Antibody variants against a DUF4258 domain-containing protein

The target is a DUF4258 domain-containing protein from the Parcubacteria group: MRIYYTKHAKERMTLRKITEAMLKASLIDPDEIAYGYFGRSIVFKKFIQGVIKVVFIKEKNKQIIISVIWHSRNKKL

The starting antibody Fv, numbered sequentially along each chain: VH: DVQLQESGPGLVKPSQSLSLTCSVTGYSITNEAYWNWIRQFPGNKLEWMGYIDNDGDTNYNPSLKNRVSITRDTSKNQFFLKLNSVTAEDTARYYCTRLKLIDPYWGQGTLVTVSA VL: DIVMTQSQKFMSTSVGDRVSITCKASQNIEGYLAWYQQKPGQSPKLLIYSATARATGVPDRFTGSGSGTDFTLTINNMKSEDLADYFCQQSYSTTLTFGAGTKLELK

Co-folded model of the target and the binder:
């Protein structure tokens, strides 16, 4: 499974101090899953720093990352 | 708290353009969200018209073809609807909405009547 | 466009009843389904997202079920404040579409 980033997604992830390791953990072993708008997939993953939300498009052999943000800092799901 | 407020003329003549403003407070329109226009016809049918997202990219309902455009002014924290060549069938309550993942916010809606 | 069909335009019910409102998609939409409540003079309010998840502040008497093409909103122990129009909405495609709505009425 390959990971691709749209537009500013990787830049914003880096500025928010979210590592690729955190992203991959969120995609592989999410704590919650949601169905977003316009066909987007959403996962949430808890870390000590807070909850990460990943918005992405699933395709056959790739995942296209649209957004990776702190959904909440130091909060439970 | 996030608030969305529609404004614009309540009466538009056929063949003219409908122009509405959504004023947003409590959340920047450049933060992650889809900024939508949704209308509700007499008889309660809902129709999604399109969005402008936090990056300024647009997506329109194909059923409206080339009649609709959505723009924004980030300095005023506003986004706009323009619907060209209106007919009486465009009479509806027009809502602006924030679709941020799973917690949408809706304005109160504004009634637009298309009549000669 | 994905057509969302709510076959019951009106449903008669009583306080305390268990009410089930159905919504059918014209194609498989997985779990990309939301339910909205709308009371007269108000904008729609989100009840259920992702087919089964309750939005914040929504009482647990509201439950969503289904996936694929057939979806149900169930209200257990119906209350007078639940008299409203209910709409399903798909978010699977790049175009959002809504069902025509189901109006709950008192018997």
């Amino acid at each position: 499974m390959r990971i691709y980033y749209t537009k500013h997604a990787k830049e914003r992830m880096t500025l928010r101090k979210i590592t690729e390791a955190m992203l991959k953990a969120s995609l592989i072993d999410p704590d919650e899953i949601a169905y977003g708008y316009f066909g987007r997939s959403i996962v949430f993953k808890k870390f000590i720093q807070g909850v990460i939300k990943v918005v992405f498009i699933k395709e056959k052999n790739k995942q296209i990352i649209i957004s990776v943000i702190w959904h909440s800092r130091n909060k439970k799901l | 708290d996030v608030q969305l407020q529609e404004s614009g003329p309540g009466l538009v003549k056929p063949s003219q353009s409908l122009s509405l403003t959504c004023s947003v407070t409590g959340y920047s329109i450049t933060n992650e969200a889809y900024w939508n226009w949704i209308r509700q016809f007499p008889g309660n049918k809902l129709e999604w018209m399109g969005y402008i997202d936090n990056d300024g990219d647009t997506n329109y309902n194909p059923s409206l073809k080339n009649r609709v455009s959505i723009t924004r002014d980030t300095s005023k924290n506003q986004f706009f609807l323009k619907l060209n060549s209106v007919t009486a069938e465009d009479t509806a309550r027009y809502y602006c909405t924030r679709l941020k993942l799973i917690d949408p916010y809706w304005g109160q809606g504004t009634l637009v009547t298309v009549s000669a | 466009d994905i057509v969302m069909t709510q076959s019951q335009k009106f449903m008669s019910t009583s306080v305390g009843d268990r009410v089930s409102i159905t919504c059918k998609a014209s194609q498989n939409i997985e779990g990309y389904l939301a339910w909205y409540q709308q009371k007269p003079g108000q904008s729609p309010k989100l009840l259920i997202y992702s087919a089964t998840a309750r939005a914040t502040g929504v009482p647990d008497r509201f439950t969503g079920s289904g996936s694929g093409t057939d979806f149900t909103l169930t209200i257990n122990n119906m209350k007078s404040e639940d008299l409203a129009d209910y709409f399903c909405q798909q978010s699977y495609s790049t175009t959002l579409t809504f069902g025509a709505g189901t109006k709950l009425e008192l018997k």

All structures and effects described here are computed, not measured by experiment.

How does heavy-chain L99F + light-chain Y32K compare with the starting design, the first reference?

Result: It scores far below. Light-chain Tyr32 lies against target Tyr35, Gly36, Gly39 and Arg40, whereas lysine keeps only a hydrogen bond to the Arg40 backbone. Heavy-chain Phe99 adds contact with target Phe38 to that with Tyr37, but this probably cannot make up for the missing ring.

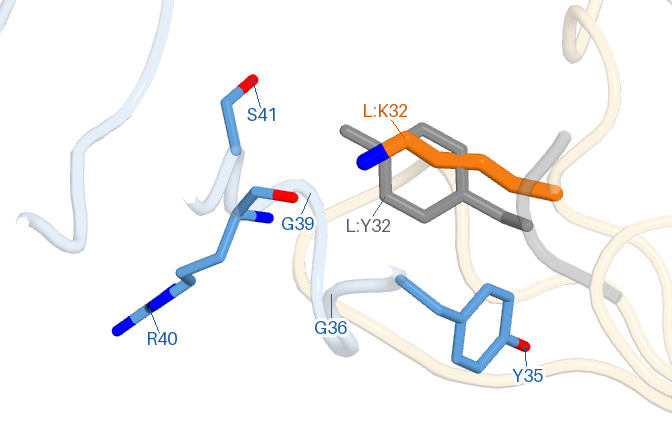
Light-chain Y32K near target Tyr35, Gly36, Gly39 and Arg40, with the old side chain gray, the new one orange and the target blue. Only one of the repeated predictions is pictured each time, with dashes for its possible hydrogen bonds; the text counts only contacts that most of the models share.

What follows from heavy-chain N36Y + light-chain Y32R + S91N?

Result: The variant is predicted to impair binding severely. It cannot be placed reliably, so its contacts are unknown. The edits replace both the light-chain Tyr32 ring and Ser91, whose small side chain hydrogen-bonds to the backbone of target Gly36.

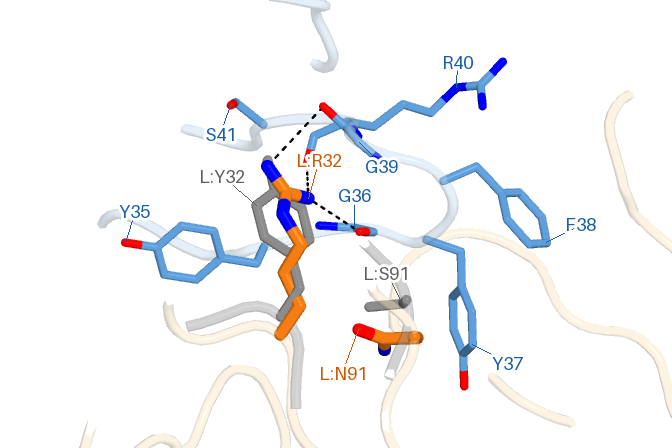
Light-chain Y32R + S91N beside target Tyr35 through Ser41.

How does light-chain G31R + Y32F fare?

Result: It scores above the reference and replaces it. In CDR-L1, Arg31 rests against target Tyr35, which glycine hardly reached. Phe32 covers the same surface as tyrosine without the hydrogen bonds to the target Gly39 and Arg40 backbone, suggesting that the ring matters more than its hydroxyl.

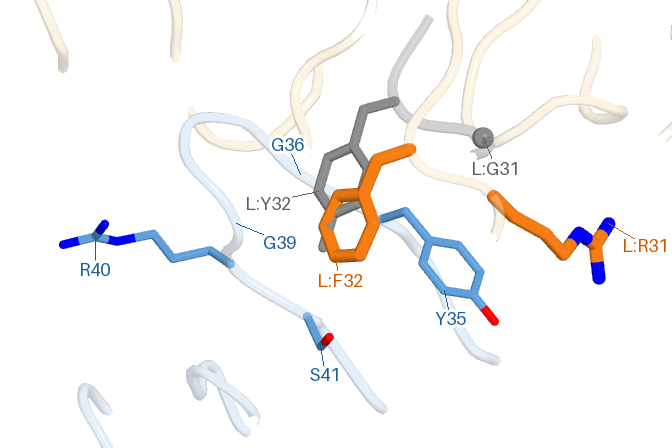
Light-chain G31R + Y32F with target Tyr35, Gly36, Gly39 and Arg40.

What is the effect of heavy-chain L99V + light-chain F32D?

Result: Binding is predicted to be greatly impaired. Heavy-chain Val99 still meets target Tyr37, but light-chain Asp32 retains only Tyr35 from the ring's footprint. A short, charged side chain seems a poor cover for the exposed backbone at target Gly36 and Gly39.

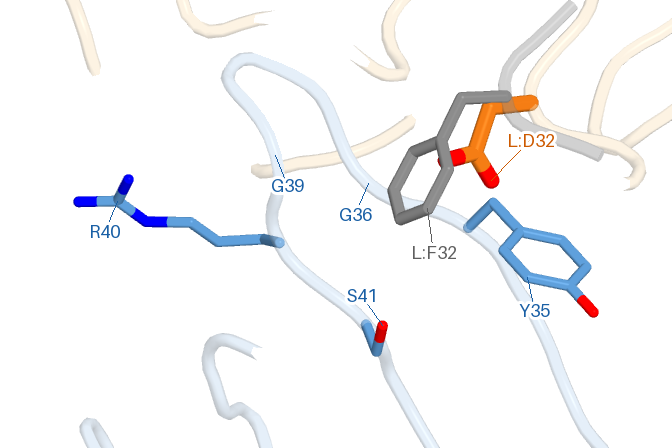
Light-chain F32D with target Tyr35, Gly36, Gly39 and Arg40.

Where does light-chain S50V + S91N + S93I stand?

Result: It scores far below the reference. No dependable complex emerges. In the reference, light-chain Ser50 and Ser91 hydrogen-bond to the backbone of target Tyr35 and Gly36, respectively, and bulkier replacements may not fit so close to that strand.

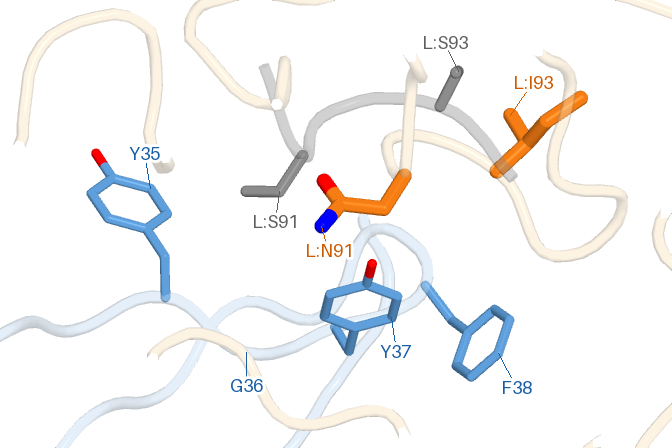
Light-chain S91N + S93I beside target Tyr35 through Phe38.

What happens with heavy-chain Y34F + P104V + light-chain L96Y?

Result: The edits are predicted to impair binding sharply. Heavy-chain Phe34 stays on target Phe38 but loses the hydrogen bond to Arg40, while Val104 remains peripheral. Light-chain Tyr96 meets target Tyr37 and Phe38 as leucine did. These modest differences do not explain so large a drop.

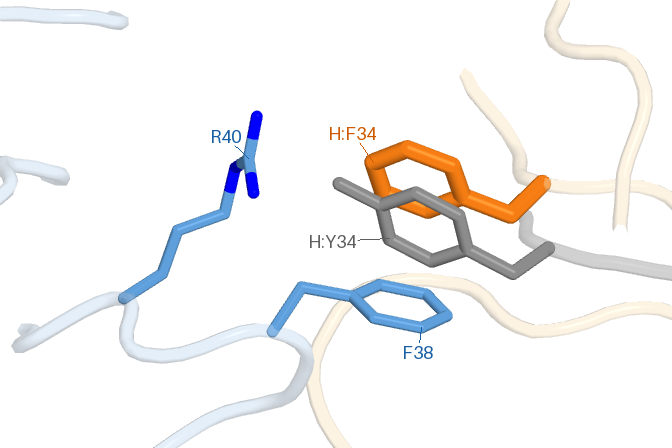
Heavy-chain Y34F with target Phe38 and Arg40.

How does light-chain Y92V + S93G compare?

Result: It is predicted to improve binding and becomes the reference. In CDR-L3, light-chain residue 92 keeps its backbone hydrogen bond to target Gly39, which needs no tyrosine ring, and residue 93 still only grazes the target. The contacts leave the gain unexplained.

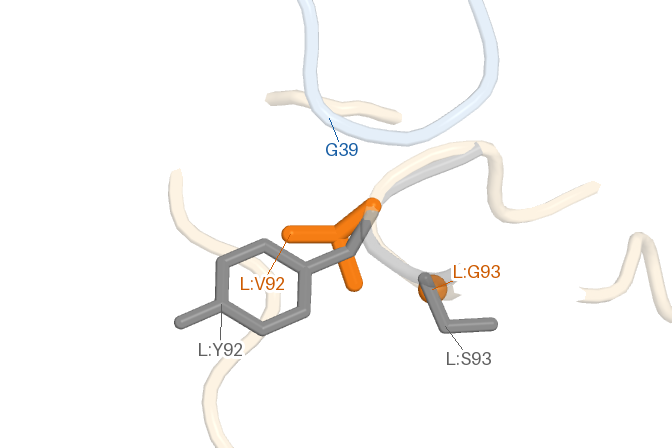
Light-chain Y92V + S93G near target Gly39.

What about heavy-chain I102F + light-chain R31G + F32Y?

Result: This variant scores below the reference. The light-chain reversions restore hydrogen bonds to the target Gly39 and Arg40 backbone but give up arginine's contact with Tyr35. Heavy-chain residue 102, formerly skimming the strand around target Tyr37, now meets Phe44 and His71. Either change could be responsible.

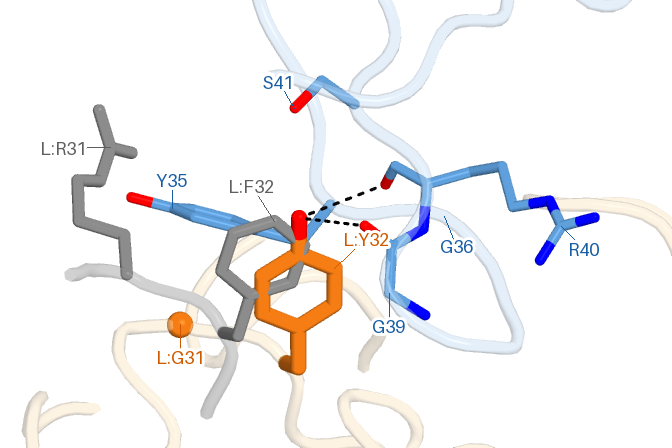
Light-chain R31G + F32Y with target Tyr35, Gly36, Gly39 and Arg40.

What comes of heavy-chain Y34F + light-chain V92I + G93D?

Result: A large impairment of binding is predicted. The binder's position is uncertain, so the cause is too. Heavy-chain residue 34 loses the hydroxyl that reached target Arg40, and light-chain Asp93 brings charge and bulk near target Phe38 and Gly39.

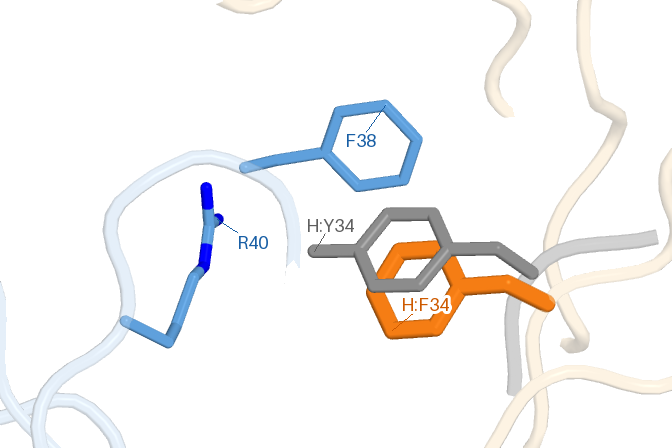
Heavy-chain Y34F with target Phe38 and Arg40, the variant overlaid on the earlier design's pose.

How does light-chain T94S + L96G perform?

Result: It scores far below the reference. Light-chain residue 94 stays marginal, but Gly96 loses leucine's contact with target Tyr37 and Phe38. Removing hydrophobic support from these rings is the likely cost, even though light-chain Gln89 now engages Tyr37.

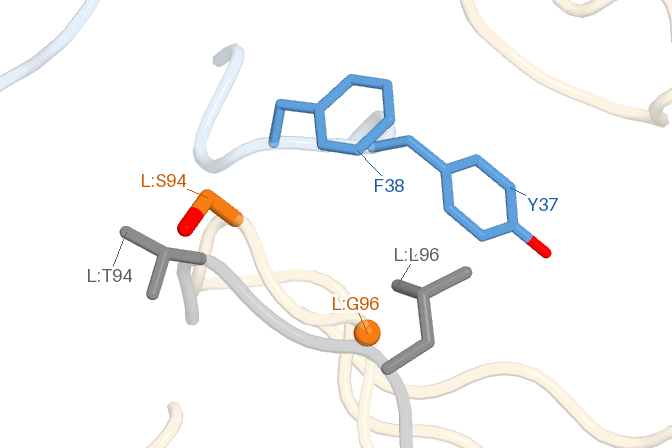
Light-chain T94S + L96G with target Tyr37 and Phe38.

What does heavy-chain P104I + light-chain F32G do?

Result: It is predicted to impair binding greatly. Heavy-chain Ile104, like proline, only brushes target Tyr37. Light-chain Gly32 has no side chain to cover target Tyr35, Gly39 and Arg40, which probably accounts for much of the loss.

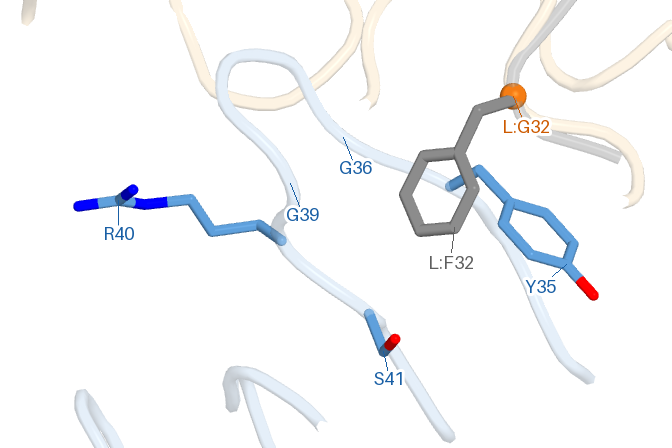
Light-chain F32G with target Tyr35, Gly39 and Arg40.

How does heavy-chain Y34K + L99Y + light-chain F32L compare?

Result: It scores far below the reference. Modelling finds no trustworthy arrangement. The edits remove aromatic rings from both sides of the target's Phe38–Arg40 stretch and enlarge heavy-chain residue 99 beside target Tyr37, but their effects cannot be separated.

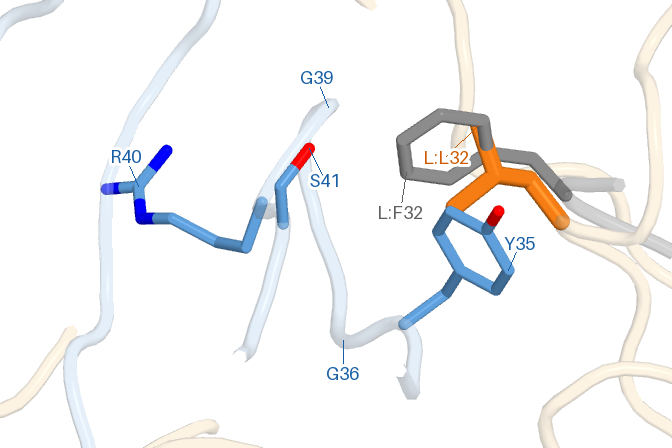
Light-chain F32L with target Tyr35, Gly39 and Arg40.

What is the outcome of heavy-chain I102F + light-chain R31E?

Result: The pair is predicted to impair binding. Light-chain Glu31 still touches target Tyr35 despite the reversed charge, and heavy-chain Phe102 again turns to target Phe44. Both variants carrying Phe102 also remove Arg31, so neither edit can be blamed alone.

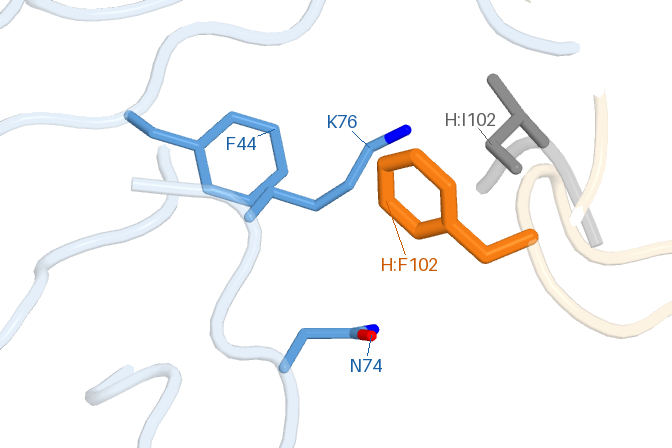
Heavy-chain I102F with target Phe44, Asn74 and Lys76, the old binder overlaid on the new pose.

Where does light-chain E30I + G93V land?

Result: It scores far below the reference. No reliable pose is found. Light-chain Ile30 cannot form glutamate's salt bridge with target Lys58, and branched Val93 may crowd the loop beside target Gly39.

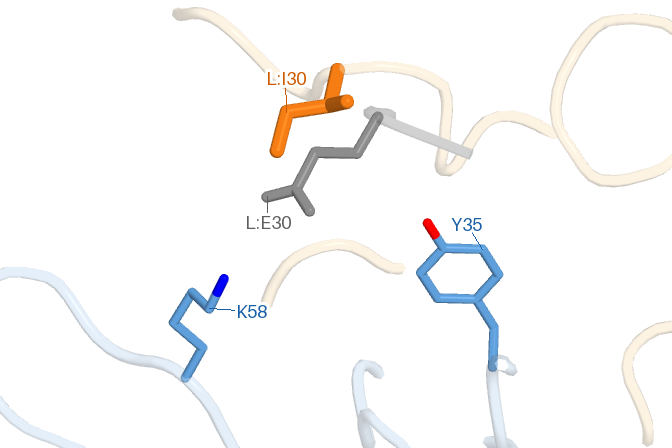
Light-chain E30I with target Tyr35 and Lys58.

What follows from heavy-chain Y34W + L101D + light-chain V92H?

Result: The variant is predicted to improve binding and is the new reference. Heavy-chain Trp34 gives up the hydrogen bond to target Arg40, but its broader ring spans Tyr37, Phe38 and Arg40. In CDR-H3, Asp101 loses contact with target Val55 and a backbone bond to Tyr37, yet stays against Ile42 and gains a salt bridge with Lys53. That charge plausibly offsets the repulsion between heavy-chain Lys100 and target Lys53.

Light-chain His92 keeps the backbone bond to target Gly39. The light-chain Glu30 salt bridge disappears, so it seems dispensable. No edit is tested alone, and the credit is shared.

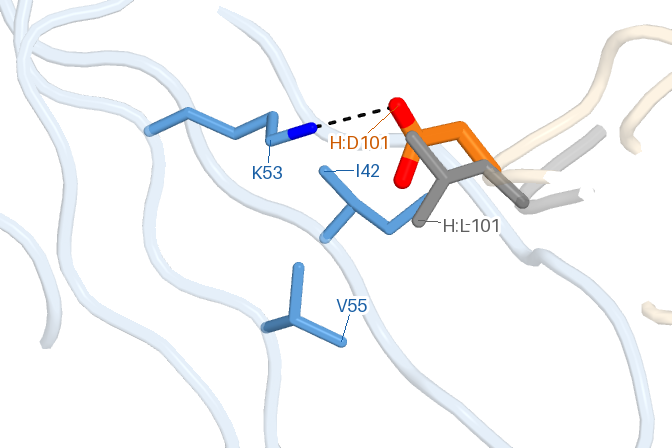
Heavy-chain L101D with target Ile42, Lys53 and Val55.

How does heavy-chain Y51M + light-chain S91P fare?

Result: It scores below the reference. Heavy-chain Met51 scarcely reaches target Phe38, where tyrosine sat firmly. Light-chain Pro91 preserves the backbone bonds to target Phe38 and Gly39 but lacks serine's hydroxyl for Gly36. Both losses may contribute.

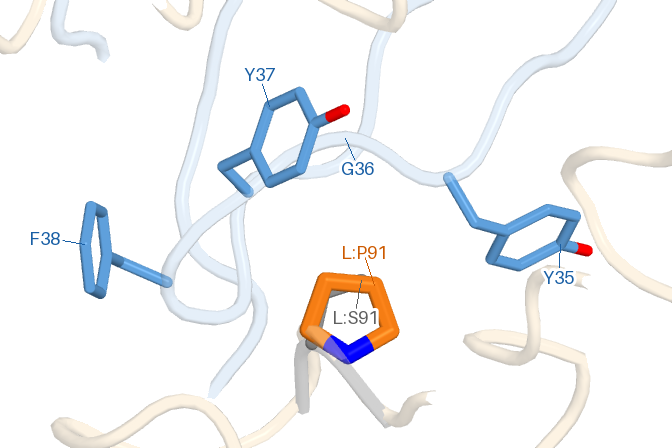
Light-chain S91P beside target Tyr35 through Phe38.

What is the effect of light-chain S50D + T94S?

Result: Binding is predicted to be impaired. In CDR-L2, Asp50 keeps the hydrogen bond to the target Tyr35 backbone and adds contact with Ala34, while light-chain Ser94 stays peripheral. The contacts show no clear cause, though partly burying an unpaired charge could be costly.

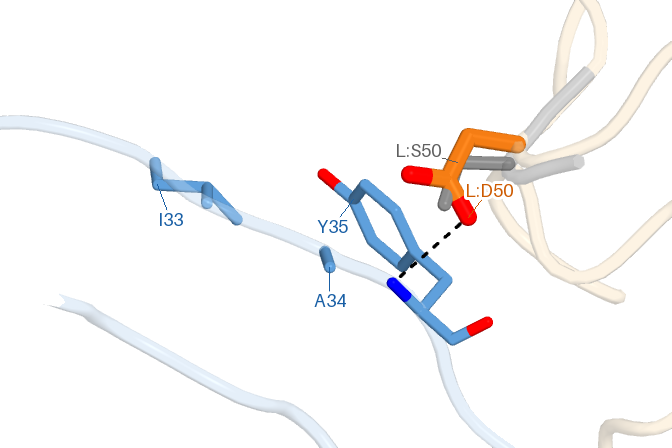
Light-chain S50D with target Ile33, Ala34 and Tyr35.

How does heavy-chain W34F + P104R + light-chain S91N compare?

Result: It scores far below the reference. Heavy-chain Phe34 no longer reaches target Tyr37, and light-chain Asn91 loses the hydrogen bond to the Gly36 backbone. Heavy-chain Arg104 gains contact and a hydrogen bond with target Tyr37, apparently too little to compensate.

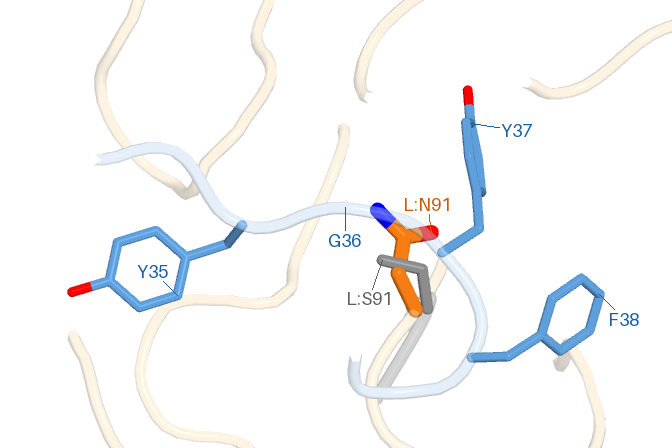
Light-chain S91N beside target Tyr35 through Phe38.

The best design carries heavy-chain Y34W + L101D and light-chain G31R + Y32F + Y92H + S93G. It scores far above the starting design, and its interface is predicted with confidence.

Final sequence: VH: DVQLQESGPGLVKPSQSLSLTCSVTGYSITNEAWWNWIRQFPGNKLEWMGYIDNDGDTNYNPSLKNRVSITRDTSKNQFFLKLNSVTAEDTARYYCTRLKDIDPYWGQGTLVTVSA VL: DIVMTQSQKFMSTSVGDRVSITCKASQNIERFLAWYQQKPGQSPKLLIYSATARATGVPDRFTGSGSGTDFTLTINNMKSEDLADYFCQQSHGTTLTFGAGTKLELK

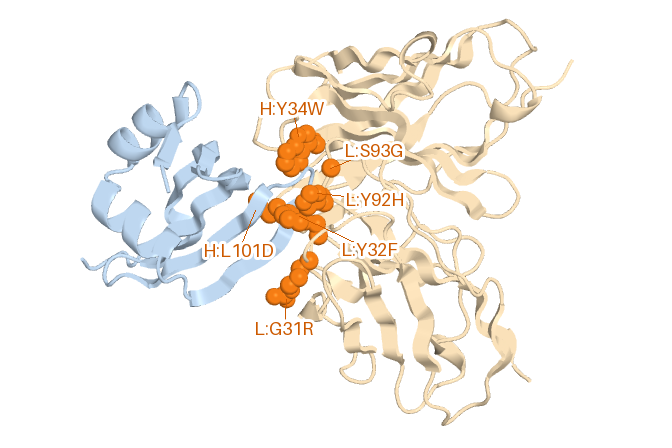
The final complex, with the target pale blue, the binder pale orange and the side chains that differ from the start as orange spheres.

The predictions favor a binder that encloses target Tyr35 through Arg40, surrounding its aromatic rings and hydrogen-bonding to its backbone. Around target Tyr37 and Phe38, they favor the aromatic heavy-chain Trp34, Trp48 and Tyr51, with leucine at heavy-chain 99 and light-chain 96. Light-chain 32 suits an aromatic ring, with Arg31 alongside on target Tyr35. Small serines at light-chain 50 and 91 reach the target backbone, and light-chain 92 tolerates varied side chains because it bonds through its own backbone. An acidic residue at heavy-chain 101 complements target Lys53.

The predictions disfavor non-aromatic residues at light-chain 32, replacing Ser50 or Ser91, glycine or tyrosine at light-chain 96, and bulk at light-chain 93. In the heavy chain, they disfavor phenylalanine at 34 or 102 and lysine at 34. Since every variant combines edits, these preferences are inferences, best supported where a pattern recurs, as at light-chain 32 and 91.